User: The target is a UVR domain-containing protein from unclassified Candidatus Gracilibacteria.

Target sequence: MNDYLTRTIAHYVEEGELDSDQADEAEERLRSRDDLDDAIDNEDFDKAQKIIENVINQVTEETKKILKK

Starting binder: PSPEQLDVLYRFIAQFVHQLRKQGYNKLADEFEAILDKAQNADNPYPYLVELGKFFDKHSKVVDEIKRAFPKNAENIDLILEALKEIVEEYG

Advisor: All structures and binding outcomes here are predictions from modeled complexes, not measurements.

User: What happens if the binder takes arginine 11 to asparagine and leucine 79 to alanine? Arg11 forms salt bridges with the target's Asp19 and Asp21, and Leu79 rests against its Lys64 and Lys68.

Advisor: The pair is predicted to be severely damaging, leaving no reliable binding pose. Losing both a positive charge and nonpolar bulk may explain it.

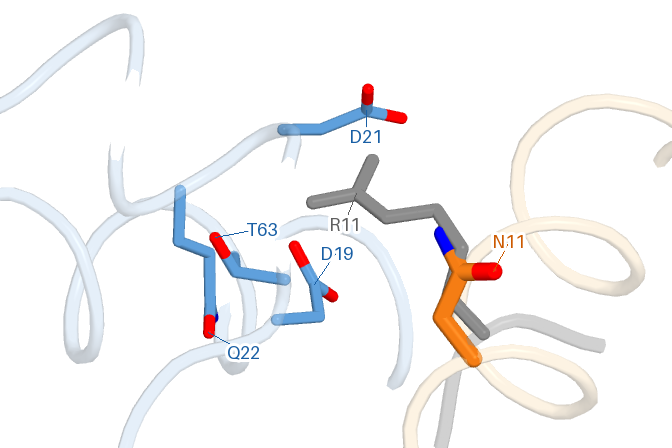
Arginine 11 to asparagine near the target's Asp19 and Asp21, with the old side chain gray, the new one orange and target residues blue. The close-ups each come from a single predicted structure, whose polar contacts are dashed; a bond that most other predictions lack is treated as absent in the text.

User: And leucine 9 to glutamate, phenylalanine 12 to lysine and lysine 22 to arginine? On the target, Leu9 grazes Leu67, Phe12 lies against Thr63, Lys64 and Leu67, and Lys22 meets Glu15.

Advisor: The predicted effect is strongly negative, and the binder's placement becomes uncertain. Charges probably suit the greasy surface around the target's Leu67 poorly.

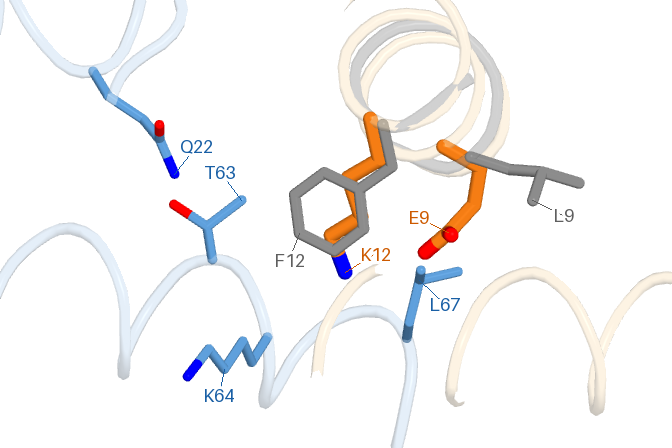
Phenylalanine 12 to lysine and leucine 9 to glutamate, overlaid on the earlier pose near the target's Thr63, Lys64 and Leu67.

User: What about phenylalanine 12 to tryptophan, glutamine 19 to alanine and lysine 72 to tyrosine? Gln19 hydrogen-bonds to the target's Gly16 backbone, and Lys72 pairs with its Glu17.

Advisor: This variant is predicted to be highly damaging, with no dependable pose. The larger ring may not fit, or the lost salt bridge may matter.

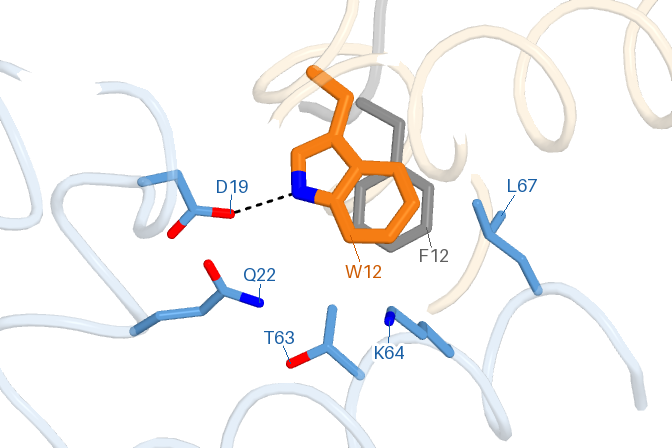
Phenylalanine 12 to tryptophan beside the target's Thr63, Lys64 and Leu67.

User: Take glutamine 5 to aspartate with leucine 79 to tyrosine. Gln5 touches the target's Ile66 and Leu67 and hydrogen-bonds to the Ile66 backbone.

Advisor: A large negative effect is predicted, and the complex cannot be modeled with confidence. Aspartate lacks glutamine's hydrogen-bond donor, and tyrosine may be awkward in leucine's place.

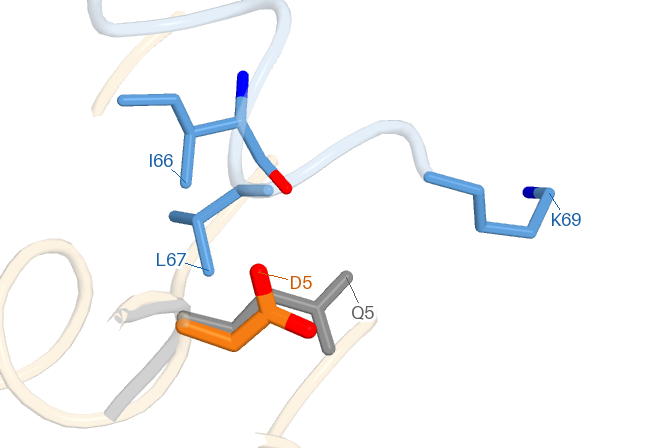
Glutamine 5 to aspartate, overlaid on the earlier pose near the target's Ile66 and Leu67.

User: How about alanine 34 to glutamate and asparagine 73 to glutamine? Ala34 has no lasting target contact, while Asn73 brushes the target's Gly16 and Glu17.

Advisor: These are predicted to be tolerated, with little change. Glu34 stays off the interface, and the longer Gln73 touches the target's Glu17 and bonds to its backbone, without evident benefit. The starting binder remains the working design.

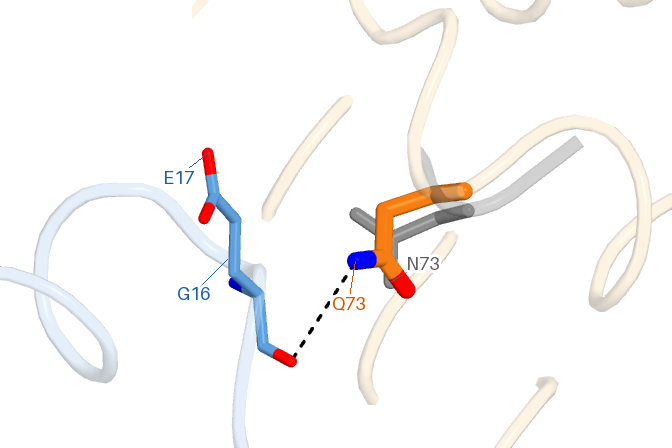
Asparagine 73 to glutamine beside the target's Gly16 and Glu17.

User: What of arginine 11 to leucine, at the target's aspartates, with phenylalanine 12 to tyrosine, beside its Thr63 and Leu67?

Advisor: The predicted effect is sharply negative. Tyr12 keeps those neighbors and hydrogen-bonds to the target's Lys64 backbone, while Leu11 lies against its Asp19 and Gln22. The salt bridges are gone, a plausible cause, since leucine cannot offset an acidic patch.

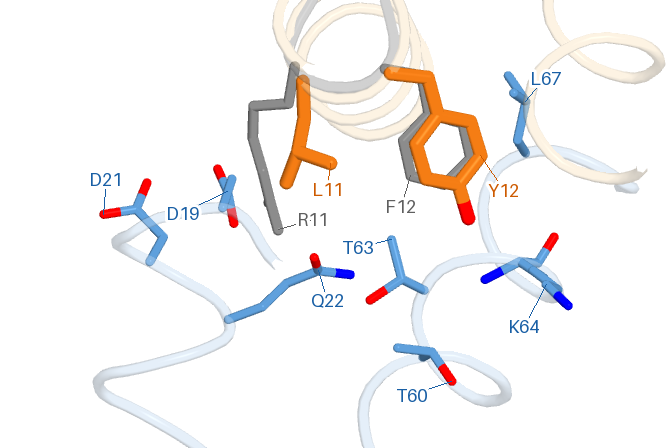
Phenylalanine 12 to tyrosine and arginine 11 to leucine among the target's Asp19, Gln22, Thr63 and Lys64.

User: Suppose it is arginine 11 to lysine, plus glutamate 4 to arginine. Glu4 leans on the target's Ile66.

Advisor: That is predicted to be damaging. Arg4 still meets the target's Ile66, but Lys11 pairs only with Asp21. Arginine's broad, forked tip seems better able to span both aspartates, though position 4 may contribute.

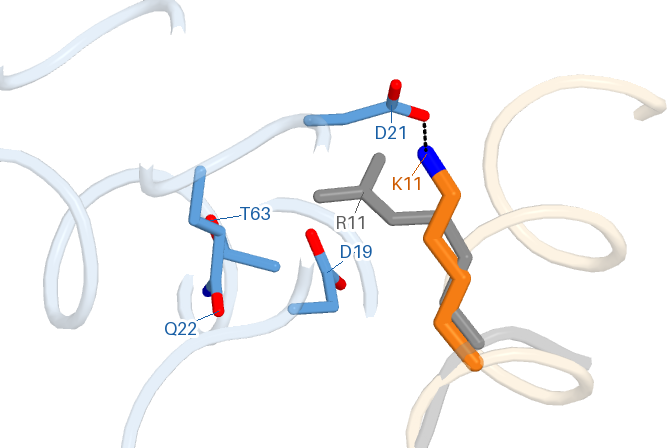
Arginine 11 to lysine near the target's Asp19 and Asp21.

User: And asparagine 73 to aspartate, by the target's Glu17, with leucine 79 to alanine, by its Lys64 and Lys68?

Advisor: Together they are predicted to be very damaging, and no trustworthy pose emerges. Aspartate may repel the glutamate, while alanine is probably too short to cover the lysines' hydrocarbon stems.

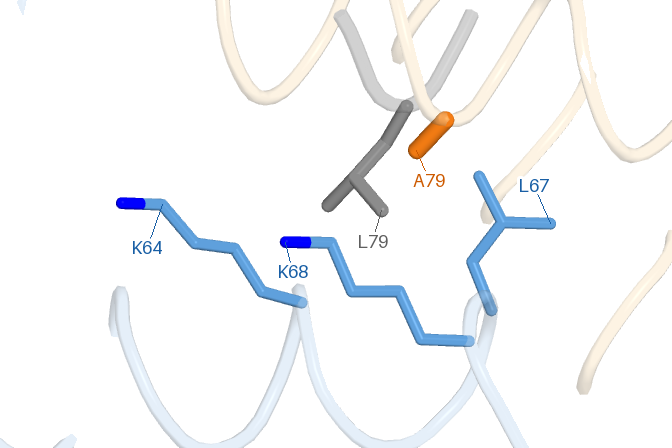
Leucine 79 to alanine near the target's Lys64, Leu67 and Lys68.

User: Consider glutamine 19 to serine, lysine 22 to arginine and glutamate 75 to methionine. Glu75 forms salt bridges with the target's Lys64 and Lys68, though it is also near Glu61.

Advisor: The predicted effect is negative. Ser19 loses the target's Gly16, while Arg22 gains a salt bridge to its Glu15 and a bond to its Glu14 backbone. Met75 touches the target's Lys64 but cannot pair with its charge, which may outweigh those gains.

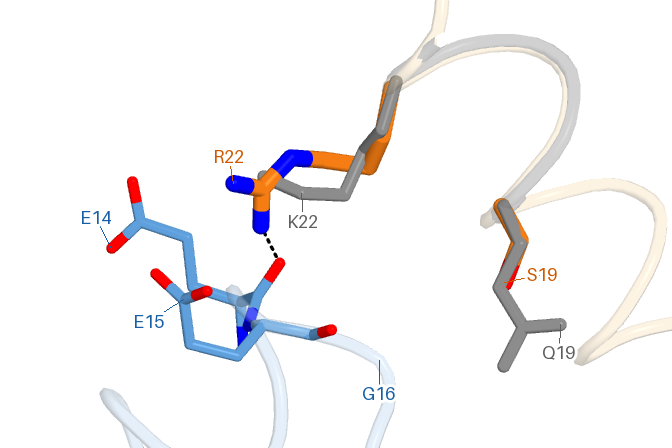
Lysine 22 to arginine and glutamine 19 to serine near the target's Glu14, Glu15 and Gly16.

User: What about arginine 11 to leucine with leucine 79 to valine, facing the target's aspartates and lysines respectively?

Advisor: Severe damage is predicted, without a credible pose. The charge pairing is removed again, and valine's shorter reach may add to the cost.

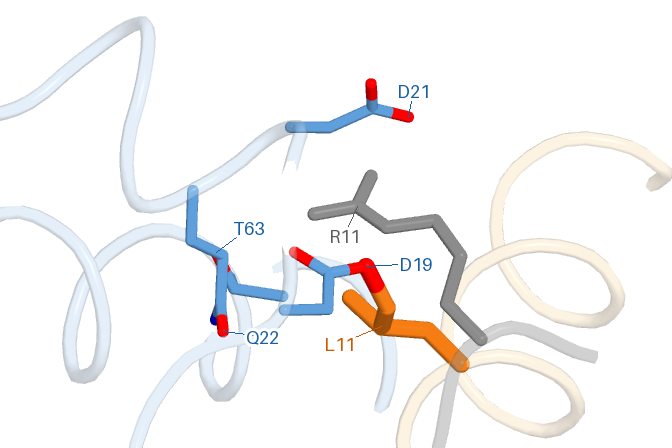
Arginine 11 to leucine near the target's Asp19 and Asp21.

User: How do tyrosine 10 to methionine, glutamine 19 to leucine and asparagine 73 to glutamine fare? Tyr10 makes no regular target contact, and the others border the target's Gly16.

Advisor: They are predicted to be advantageous and become part of the working design. Met10 stays clear of the target, Leu19 skims its Glu15 and Gly16, and Gln73 now supplies a hydrogen bond to the Gly16 backbone. Gln73 brought no gain alongside Glu34, so these contacts do not establish which mutation helps.

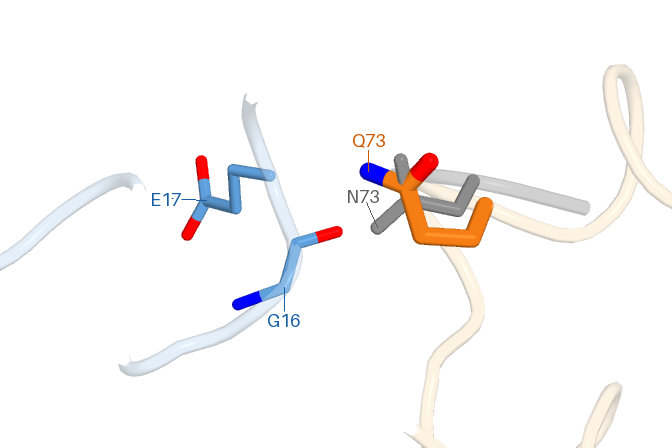
Asparagine 73 to glutamine next to the target's Gly16 and Glu17.

User: On that design, what about arginine 11 to lysine with phenylalanine 70 to asparagine? Phe70, in a loop, lightly contacts the target's Glu15.

Advisor: The predicted effect is strongly negative. Lys11 again reaches the target's Asp21 but not Asp19, and Asn70 leaves the interface. The binder's Lys22 also gives up its bonds to the target's Glu14 for one to the Glu15 backbone. Removing the ring might unsettle the loop, compounding the lost bridge.

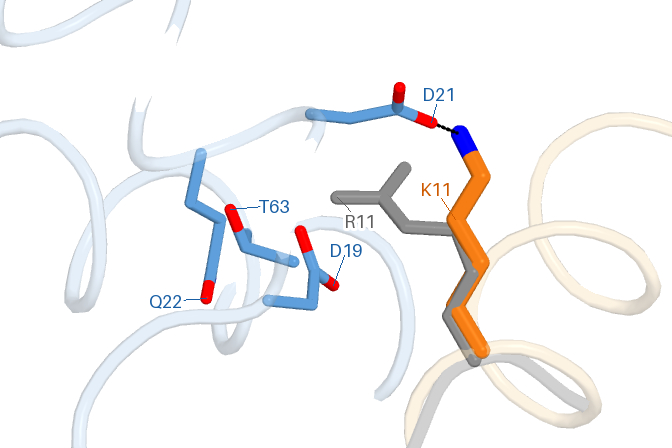
Arginine 11 to lysine beside the target's Asp19 and Asp21.

User: And phenylalanine 12 to histidine with lysine 22 to glutamate? Phe12 covers the target's Leu67, and Lys22 now pairs with its Glu14 and Glu15.

Advisor: This is predicted to be heavily damaging, with the pose left unresolved. Histidine is more polar than phenylalanine, and glutamate probably turns attraction into repulsion.

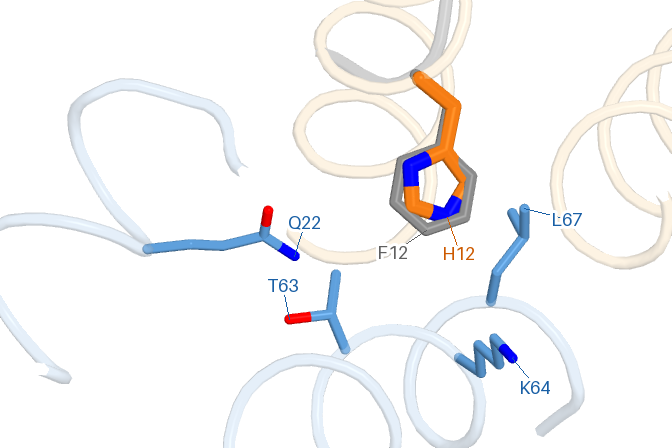
Phenylalanine 12 to histidine near the target's Thr63, Lys64 and Leu67.

User: What about proline 1 to methionine and glutamine 15 to glycine? Pro1 has no persistent target contact, and Gln15 hydrogen-bonds to the target's backbone at Gly16 and Leu18.

Advisor: The predicted effect is positive, so both join the working design. Met1 just reaches the target's Leu67, Gly15 makes no stable contact, and Gln73 loses its backbone bond. The binder's Asp7 even nears the like-charged target Asp21. The contacts do not explain the gain.

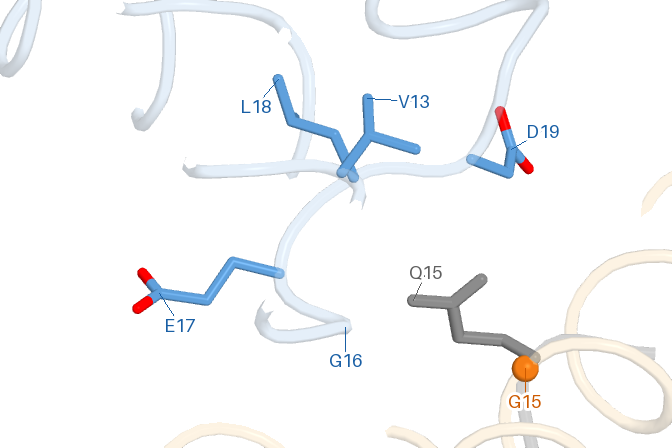
Glutamine 15 to glycine beside the target's Gly16, Glu17 and Leu18.

User: Take leucine 19 to phenylalanine, at the edge of the target's Glu15 and Gly16, with glutamate 75 to proline, at its Lys64 and Lys68.

Advisor: The combination is predicted to be damaging. Phe19 settles against the target's Gly16, but Pro75 only grazes its Lys64. The missing salt bridges are a likely cost, and proline may also strain the helix.

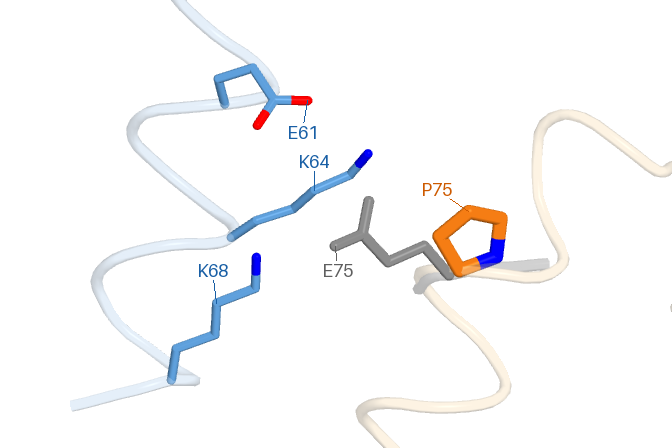
Glutamate 75 to proline near the target's Glu61, Lys64 and Lys68.

User: And leucine 9 to methionine, lysine 72 to asparagine and glutamate 75 to leucine? Leu9 now sits against the target's Leu67, and the other two form salt bridges with its Glu17 and its lysines.

Advisor: The predicted effect is strongly negative. Met9 has less contact with the target's Leu67, Asn72 hydrogen-bonds to its Glu17, and Leu75 rests on its Lys64. Neutral contacts appear to be poor substitutes for these charge pairs.

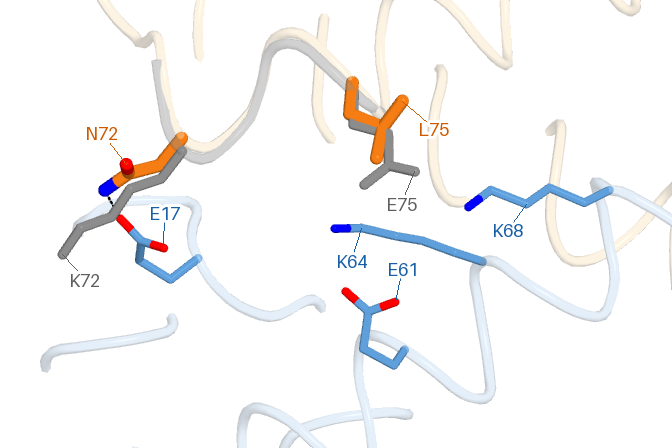
Glutamate 75 to leucine and lysine 72 to asparagine near the target's Glu17, Lys64 and Lys68.

User: Which design is best overall, and what does this target want?

Advisor: The working design with Met1, Met10, Gly15, Leu19 and Gln73 is predicted to be far better than the start, with a confidently modeled interface.

Its sequence is: MSPEQLDVLMRFIAGFVHLLRKQGYNKLADEFEAILDKAQNADNPYPYLVELGKFFDKHSKVVDEIKRAFPKQAENIDLILEALKEIVEEYG

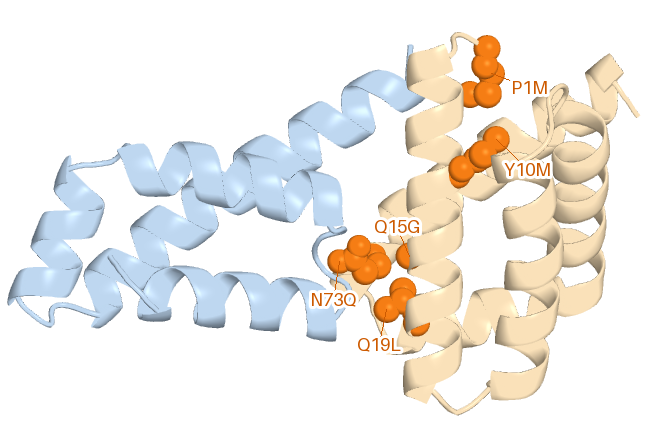
The whole final complex, with the target pale blue, the binder pale orange and side chains that differ from the start as orange spheres.

The predictions favor nonpolar contact flanked by matched charges. The binder's Val8, Leu9 and Phe12 cover the target's helical patch of Thr63, Ile66 and Leu67, Gln5 bonds to the Ile66 backbone, and Leu79 lies along Lys64 and Lys68. They favor arginine at binder position 11 for the target's Asp19 and Asp21, positive side chains at 22 and 72 for its Glu15 and Glu17, and glutamate at 75 for its lysines. The glutamines at binder positions 15 and 19 appear dispensable.

The predictions argue against neutralizing or reversing those charges, shortening Arg11, or replacing Phe12 or Leu79, even with similar residues. Because the mutations come in groups, each preference remains an inference.